The target is the sulfurtransferase complex subunit TusB from a candidate division WOR-3 bacterium.

Target sequence: MKTLWMFLHTPNTNNIKCIQRMVDNEDAVIFLQNGVYASKLNLEIKSPVFYLKEDVIARGVPVDEKQMIDYSDLVELVFKYNRVVTF

Starting nanobody, numbered sequentially rather than by an antibody scheme: QVQLQESGGGLVQAGGSLRLSCAASGGNGSFAFMGWFRQAPGKEREFVAASDWIRGSTYYADSVRGRFTISRDNAKNTVYLEMNSLKPEDTAVYYCAALHAVDETPDPTIYELFWGQGTQVTVSS

Predicted structure:
């Protein structure tokens, strides 16, 4: 089952450990709102990882340009997965 | 199980207007996203508009911005797409889509994706 793991809040240690164990090779992770503060953490996630560009810019956090997507990309992204799990 | 039923499609002349409806039934949770996609013959399905609960806002594809308006009636579990200034390139089957909660146990919340059957919109010159 393809899952999009979506963080609306800064992930805590338990969230990160959970994602590292549960993420499948078809999955992806996205950070938005205060979740973009995850860019300051050592994530070691083996799936594609995305950040919502407008939230990154608003908060001034360091994120690789290749990982940033705009909101229209996010809307298309959520409809590519069978389920979305939000934190 | 959530079911989505589109209505309001039809034939309209260029410059005209249509209102699509998508009624949701069969679920006991909340929706995270409801939106519209369209697929023209020989093309891939493309995003049109979405209403989202994450930000409480609406979003539109560039090709429809300013002409289409998405709105929502929570009492009826229905989303609408008002389409104005229609062009022949808007001709497509329009699909309603929704992310609906299937496990509302807190942290994390789980949503699953559901699609309607589609409604045809044809815009003539």
């Amino acid at each position: 089952m393809k899952t999009l793991w979506m963080f609306l809040h800064t992930p805590n240690t338990n969230n990160i450990k959970c994602i590292q164990r549960m993420v499948d090779n078809e999955d992806a992770v996205i950070f938005l709102q205060n979740g973009v503060y995850a860019s300051k953490l050592n994530l070691e996630i083996k799936s594609p990882v995305f950040y919502l560009k407008e939230d990154v810019i608003a908060r001034g956090v360091p994120v690789d340009e290749k990982q940033m997507i705009d909101y229209s990309d996010l809307v298309e992204l959520v409809f590519k997965y069978n389920r979305v799990v939000t934190f | 199980q959530v079911q989505l039923q589109e209505s309001g499609g039809g034939l309209v002349q260029a410059g005209g207007s249509l209102r699509l409806s998508c009624a949701a039934s069969g679920g006991n949770g909340s929706f995270a996203f409801m939106g519209w996609f369209r697929q023209a013959p020989g093309k891939e399905r493309e995003f049109v508009a979405a209403s989202d609960w994450i930000r409480g806002s609406t979003y539109y594809a560039d090709s429809v911005r300013g002409r289409f308006t998405i709105s929502r009636d929570n009492a009826k579990n229905t989303v609408y797409l008002e389409m104005n200034s229609l062009k022949p390139e808007d001709t497509a089957v329009y699909y309603c889509a929704a992310l609906h909660a299937v496990d509302e146990t807190p942290d994390p919340t789980i949503y699953e994706l559901f699609w309607g059957q589609g409604t045809q919109v044809t815009v003539s010159s």

All structures and binding outcomes here come from computation, and none has been measured.

The first variant is F33M/A97D. The binder's F33, in CDR1, rests against target V78 and F79, and its A97, in CDR3, also meets F79. The pair is predicted to bind more weakly than the start, which remains the running best. Both new residues keep those contacts, and binder A50 now reaches F79. A charged aspartate beside a hydrophobic ring is a plausible cost, though the loss of the binder's own ring may also matter.

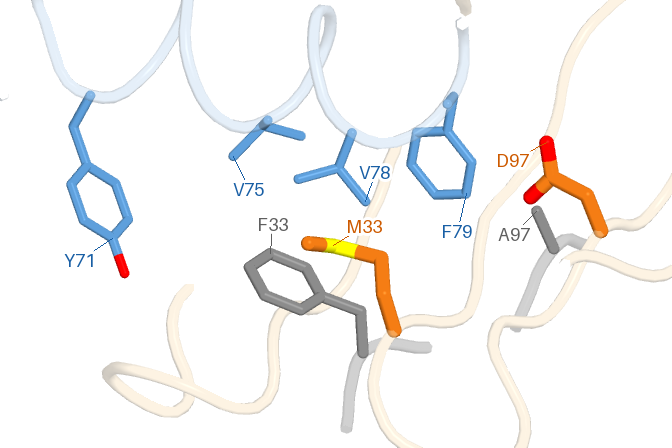
F33M/A97D near target V75, V78 and F79, with old side chains in gray, new ones in orange and target residues in blue. Throughout, dashed lines are the polar contacts of just the one model drawn; the text follows the consensus of the predictions, so the two can differ.

I110S/L113F alters CDR3, where I110 lies against target R83 and V85, and L113 touches target F79 and N82 and shares a backbone hydrogen bond with N82. The calculation strongly disfavors this variant. It yields no reliable bound structure, so there are no contacts to explain the result or tell the changes apart.

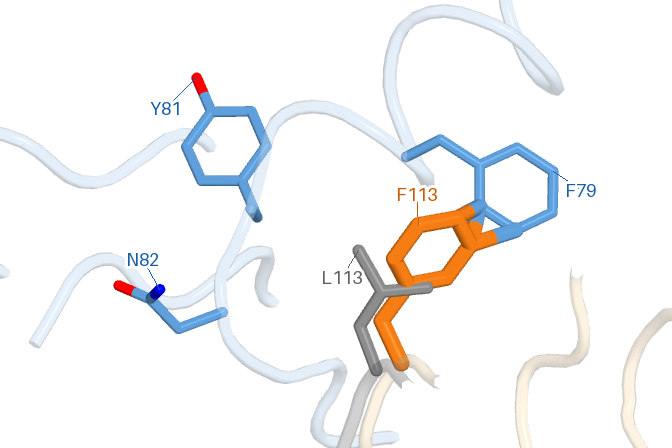
L113F beside target F79, Y81 and N82.

Next comes L99E/Y111L, also in CDR3. L99 sits against target V78 and V84, while Y111 pairs its backbone with target V84 and leans on T86. Predicted binding is far weaker. E99 keeps only V78, and L111 retains the backbone bond but contacts V84 instead of T86. Placing a carboxylate among valines is probably costly, and leucine may be too short to replace the tyrosine.

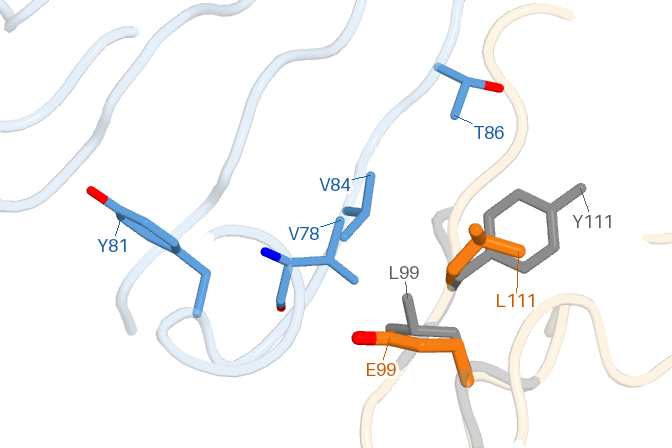
L99E/Y111L with target V78, V84 and T86.

N28T/F33L changes CDR1 at N28, which has no lasting contact with the target, and at F33, which covers target V78 and F79. The predicted binding is about the same, and the start is kept. T28 stays clear of the target, and L33 adds target V75 to the old contacts. Binder F47 moves from target V75 to E76, and binder A50 picks up F79. Position 33 apparently can do without an aromatic ring.

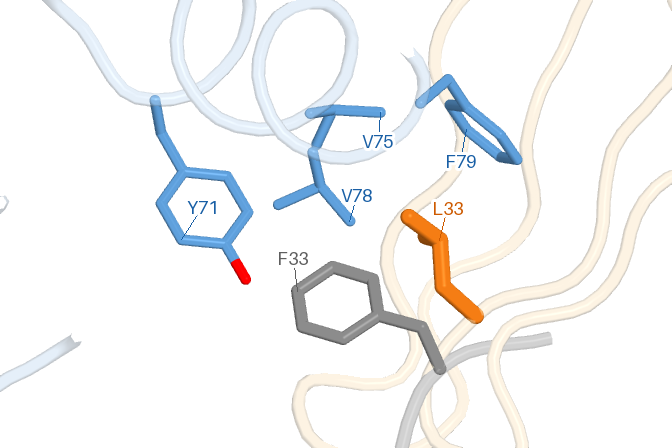
F33L next to target V75, V78 and F79.

L99V/Y111P replaces the binder leucine that meets target V78 and V84 and the tyrosine that meets V84 and T86. This variant is predicted to bind much more weakly. The nanobody shifts, V99 trades target V78 for F79, and P111 loses its hold. Binder P108 leaves target V85 and F87, and the backbone bond from binder T109 to target T86 breaks. New bonds from binder R55 to target D55 and binder V102 to target T86 do not compensate. Proline has no backbone NH, so it likely disrupts the pairing of CDR3 with the target strand.

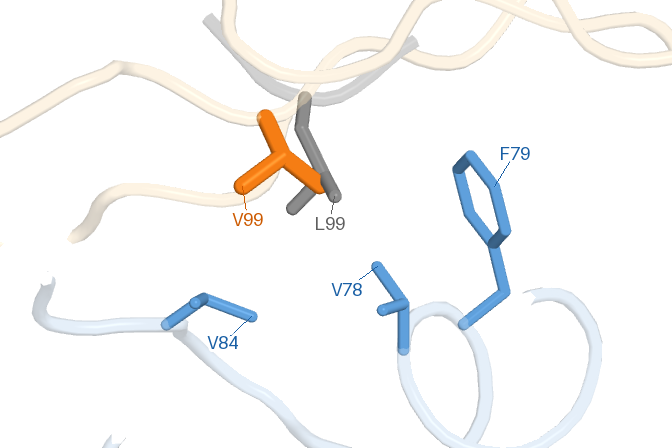
L99V among target V78, F79 and V84.

In Y111L/L113Y, the replaced residues both form backbone hydrogen bonds, Y111 with target V84 and L113 with target N82. The calculation disfavors the pair by a wide margin. L111 keeps its bond but loses T86. Y113 still touches F79, but gives up N82 and bonds to the backbone of target V78. Binder A97, L99 and I110 each lose a hydrophobic contact, while F47 and A50 gain F79. A large ring at 113 may push the loop out of place, although Y111L could share the blame.

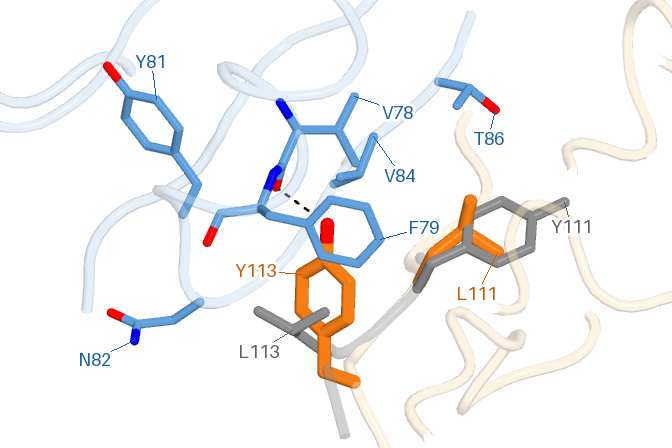
Y111L/L113Y with target V78, F79, N82, V84 and T86.

I110W/L113T swaps out the isoleucine against target R83 and V85 and the leucine against target F79 and N82. The calculation finds little difference, so the start stays the running best. W110 and T113 preserve the old contacts, including the backbone bond to N82. T113 adds a hydrogen bond to the backbone of target Y81, and binder Y111 gains side-chain contact with V84. Position 110 seems to have room for bulk, and a small polar residue appears workable at 113.

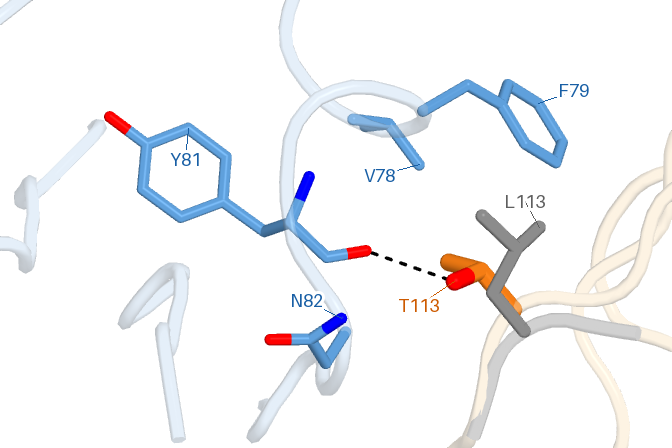
L113T beside target F79, Y81 and N82.

D103S/D107S removes two negative charges from CDR3. D103 makes no consistent target contact, and D107 only grazes target F87. The variant is predicted to bind more tightly and becomes the running best, so both changes carry forward. Neither serine holds on to the target, and contacts do not explain the gain. Lower charge or an altered loop preference could be responsible.

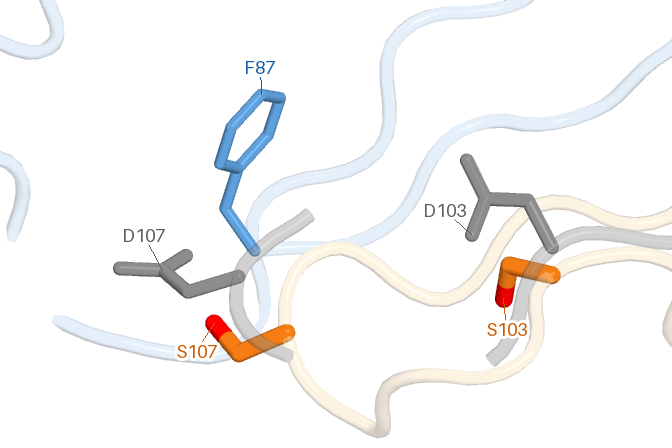
D103S/D107S with target F87.

On this new background, A97W/Y111M changes the alanine facing target F79 and the tyrosine lying along target V84 and T86. It is heavily disfavored by the calculation. No trustworthy binding arrangement emerges, leaving the cause open, though tryptophan may simply not fit where alanine did.

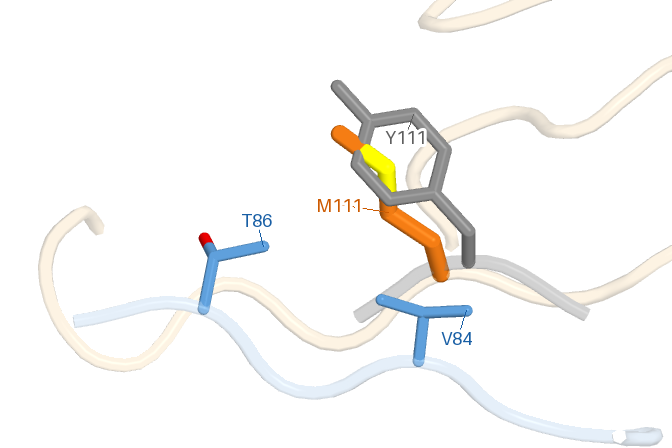
Y111M near target V84 and T86.

R55A/Y111A shortens two large side chains. R55, in CDR2, forms a salt bridge with target E54 and lies against Y71, and Y111 rests on target T86. Binding is predicted to be far weaker. A55 no longer engages the target, and A111 keeps only its backbone bond to V84. Losing a charge pair and buried surface together is the likely cause, with the share of each unknown.

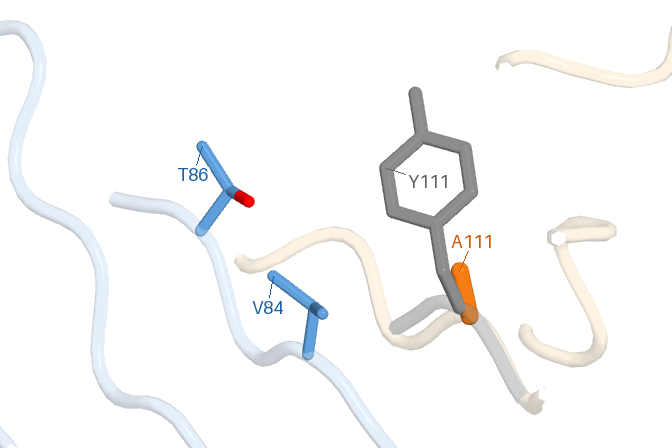
Y111A with target V84 and T86.

M34L/A97P involves M34 of CDR1, which just brushes target F79, and A97, which sits directly against it. The calculation strongly disfavors the combination. L34 remains marginal and P97 still meets F79, but binder R55 loses target Y71 and binder Y59 loses target V75, while Y111 gains contact with V84. Positions 34 and 97 lie close to the nanobody's core, so the changes may disturb how the loops are supported.

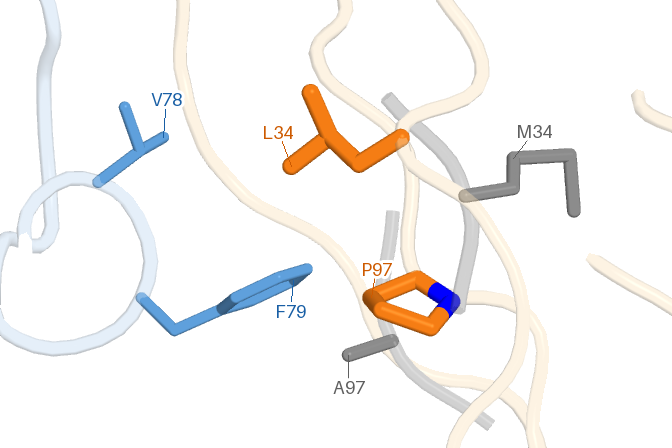
M34L/A97P near target V78 and F79.

R55P/Y111F replaces the arginine that engages target E54 and Y71, and takes the hydroxyl off the tyrosine at target V84 and T86. Predicted binding again falls steeply. F111 retains the tyrosine's contacts, whereas P55 loses those of the arginine. This points toward position 55, through the missing salt bridge or a distorted CDR2, although neither change is tested alone.

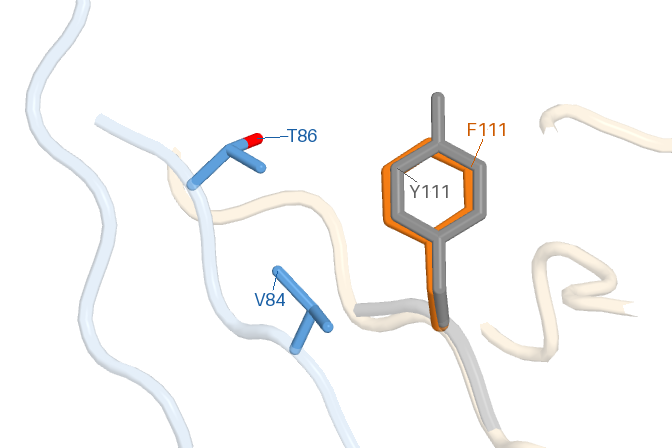
Y111F beside target V84 and T86.

A97W/T109V enlarges the residue facing target F79 and alters CDR3's T109, whose backbone hydrogen-bonds to target T86. The variant is predicted to bind much more weakly. W97 contacts F79, as binder W115 now does, but binder F33 loses V78 and F79, and binder Y59 loses V75. V109 keeps the backbone-to-backbone pairing with T86 but drops the other bond to it. The tryptophan probably crowds the hydrophobic patch, displacing F33.

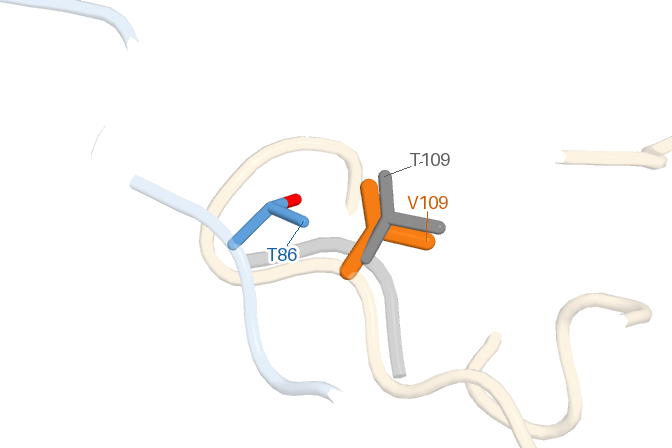
T109V with target T86.

L99A/L113A trims the leucines that cover target V78 and V84, and F79 and N82, respectively. The calculation puts it far below the running best. A99 only skims V78 and F79, and A113 keeps F79 but loses N82 and its backbone bond. Binder F33 gains target Y71 and binder W115 gains F79, while Y59 loses V75. The alanines likely leave the hydrophobic center underfilled.

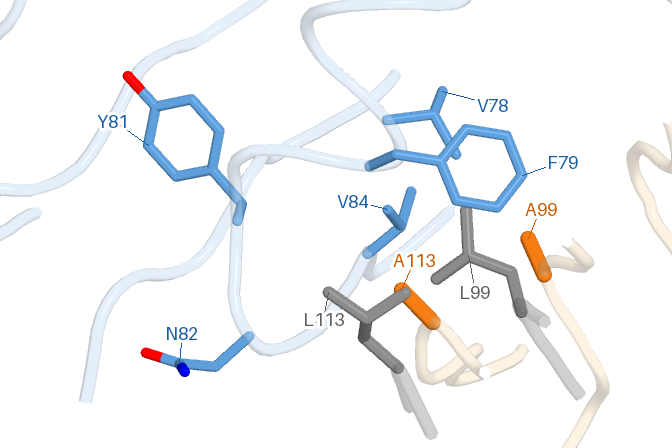
L99A/L113A among target V78, F79, N82 and V84.

D52M/T109F makes two polar residues hydrophobic. D52, in CDR2, touches and hydrogen-bonds to target Y71, and T109 bonds through its backbone to target T86. Much weaker binding is predicted. M52 contacts Y71 and V75 without the hydrogen bond, and F109, like V109, retains only the backbone-to-backbone link to T86. The added hydrophobic contact apparently cannot make up for the lost polar interactions.

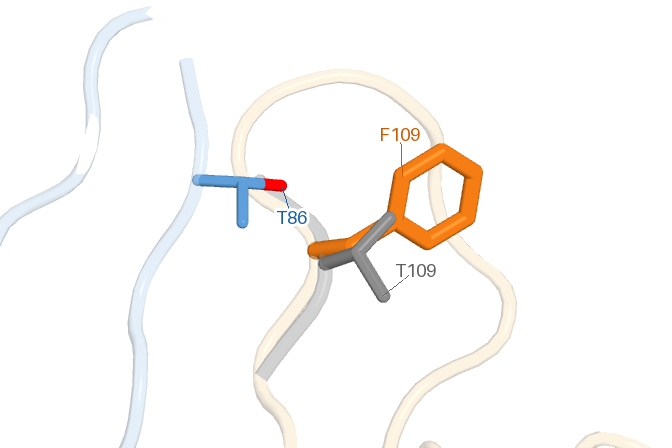
T109F next to target T86.

F33Y/P108S adds a hydroxyl to the ring over target V78 and F79, and replaces the CDR3 proline resting on target V85 and F87. The pair is favored by the calculation and becomes the running best. Y33 keeps the same contacts. S108 lets go of V85, stays against F87 and hydrogen-bonds to the backbone of T86. Elsewhere, binder I54, R55 and Y111 gain contacts with target L8, L52 and V84, respectively. The new hydrogen bond may secure CDR3 along the strand, but either change could contribute.

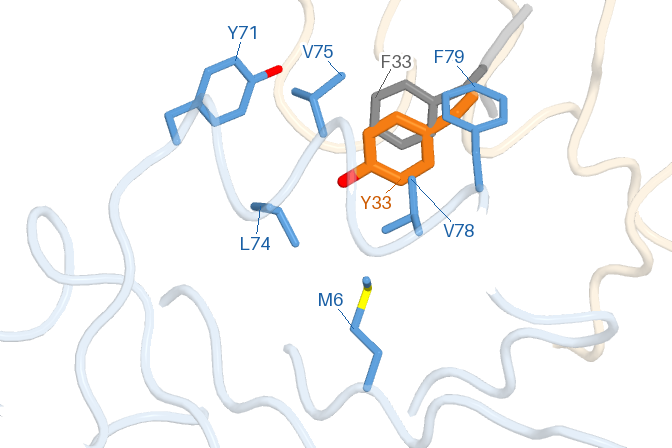
F33Y with target Y71, V75, V78 and F79.

The best design overall carries F33Y/D103S/D107S/P108S. It is predicted to bind far more tightly than the start, with a confidently modelled interface.

Final sequence: QVQLQESGGGLVQAGGSLRLSCAASGGNGSFAYMGWFRQAPGKEREFVAASDWIRGSTYYADSVRGRFTISRDNAKNTVYLEMNSLKPEDTAVYYCAALHAVSETPSSTIYELFWGQGTQVTVSS

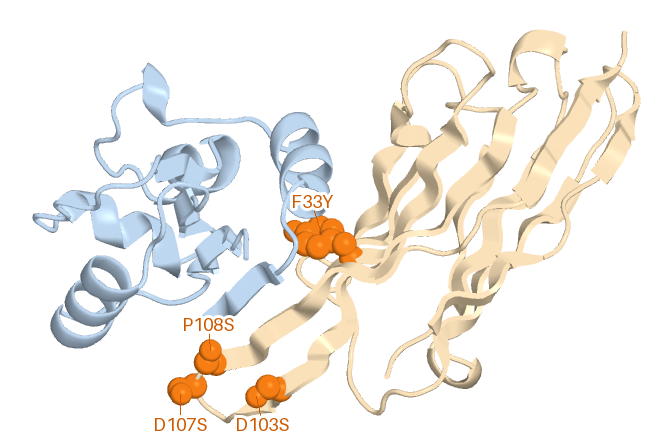
The whole final complex, with the target in pale blue, the binder in pale orange and the side chains that differ from the start as orange spheres.

On this target, the predictions favor hydrophobic cover for the helical patch of V75, V78 and F79, supplied by binder Y33, F37, F47, A50, A97, L99 and L113. Position 33 suits an aromatic residue and tolerates leucine. Position 97 does best as alanine and 99 as leucine, and variants that put charge at either, bulk or proline at 97, or a shorter residue at 99 are disfavored.

The calculation also favors CDR3 running along target N82 to F87, with backbone bonds from binder 109, 111 and 113 and a serine hydrogen bond from 108. Threonine at 109 and tyrosine at 111 are worth keeping, and proline at 111 worth avoiding. Position 110 accepts isoleucine or tryptophan, and 113 accepts leucine or threonine, while variants with an aromatic residue or alanine at 113 fare poorly.

In CDR2, the favored designs keep D52 hydrogen-bonded to target Y71 and R55 paired with the acidic target residues E54 and, in the final design, D55. Serines are preferred over the aspartates at binder 103 and 107. Because every variant combines two changes, these preferences at single positions remain inferences.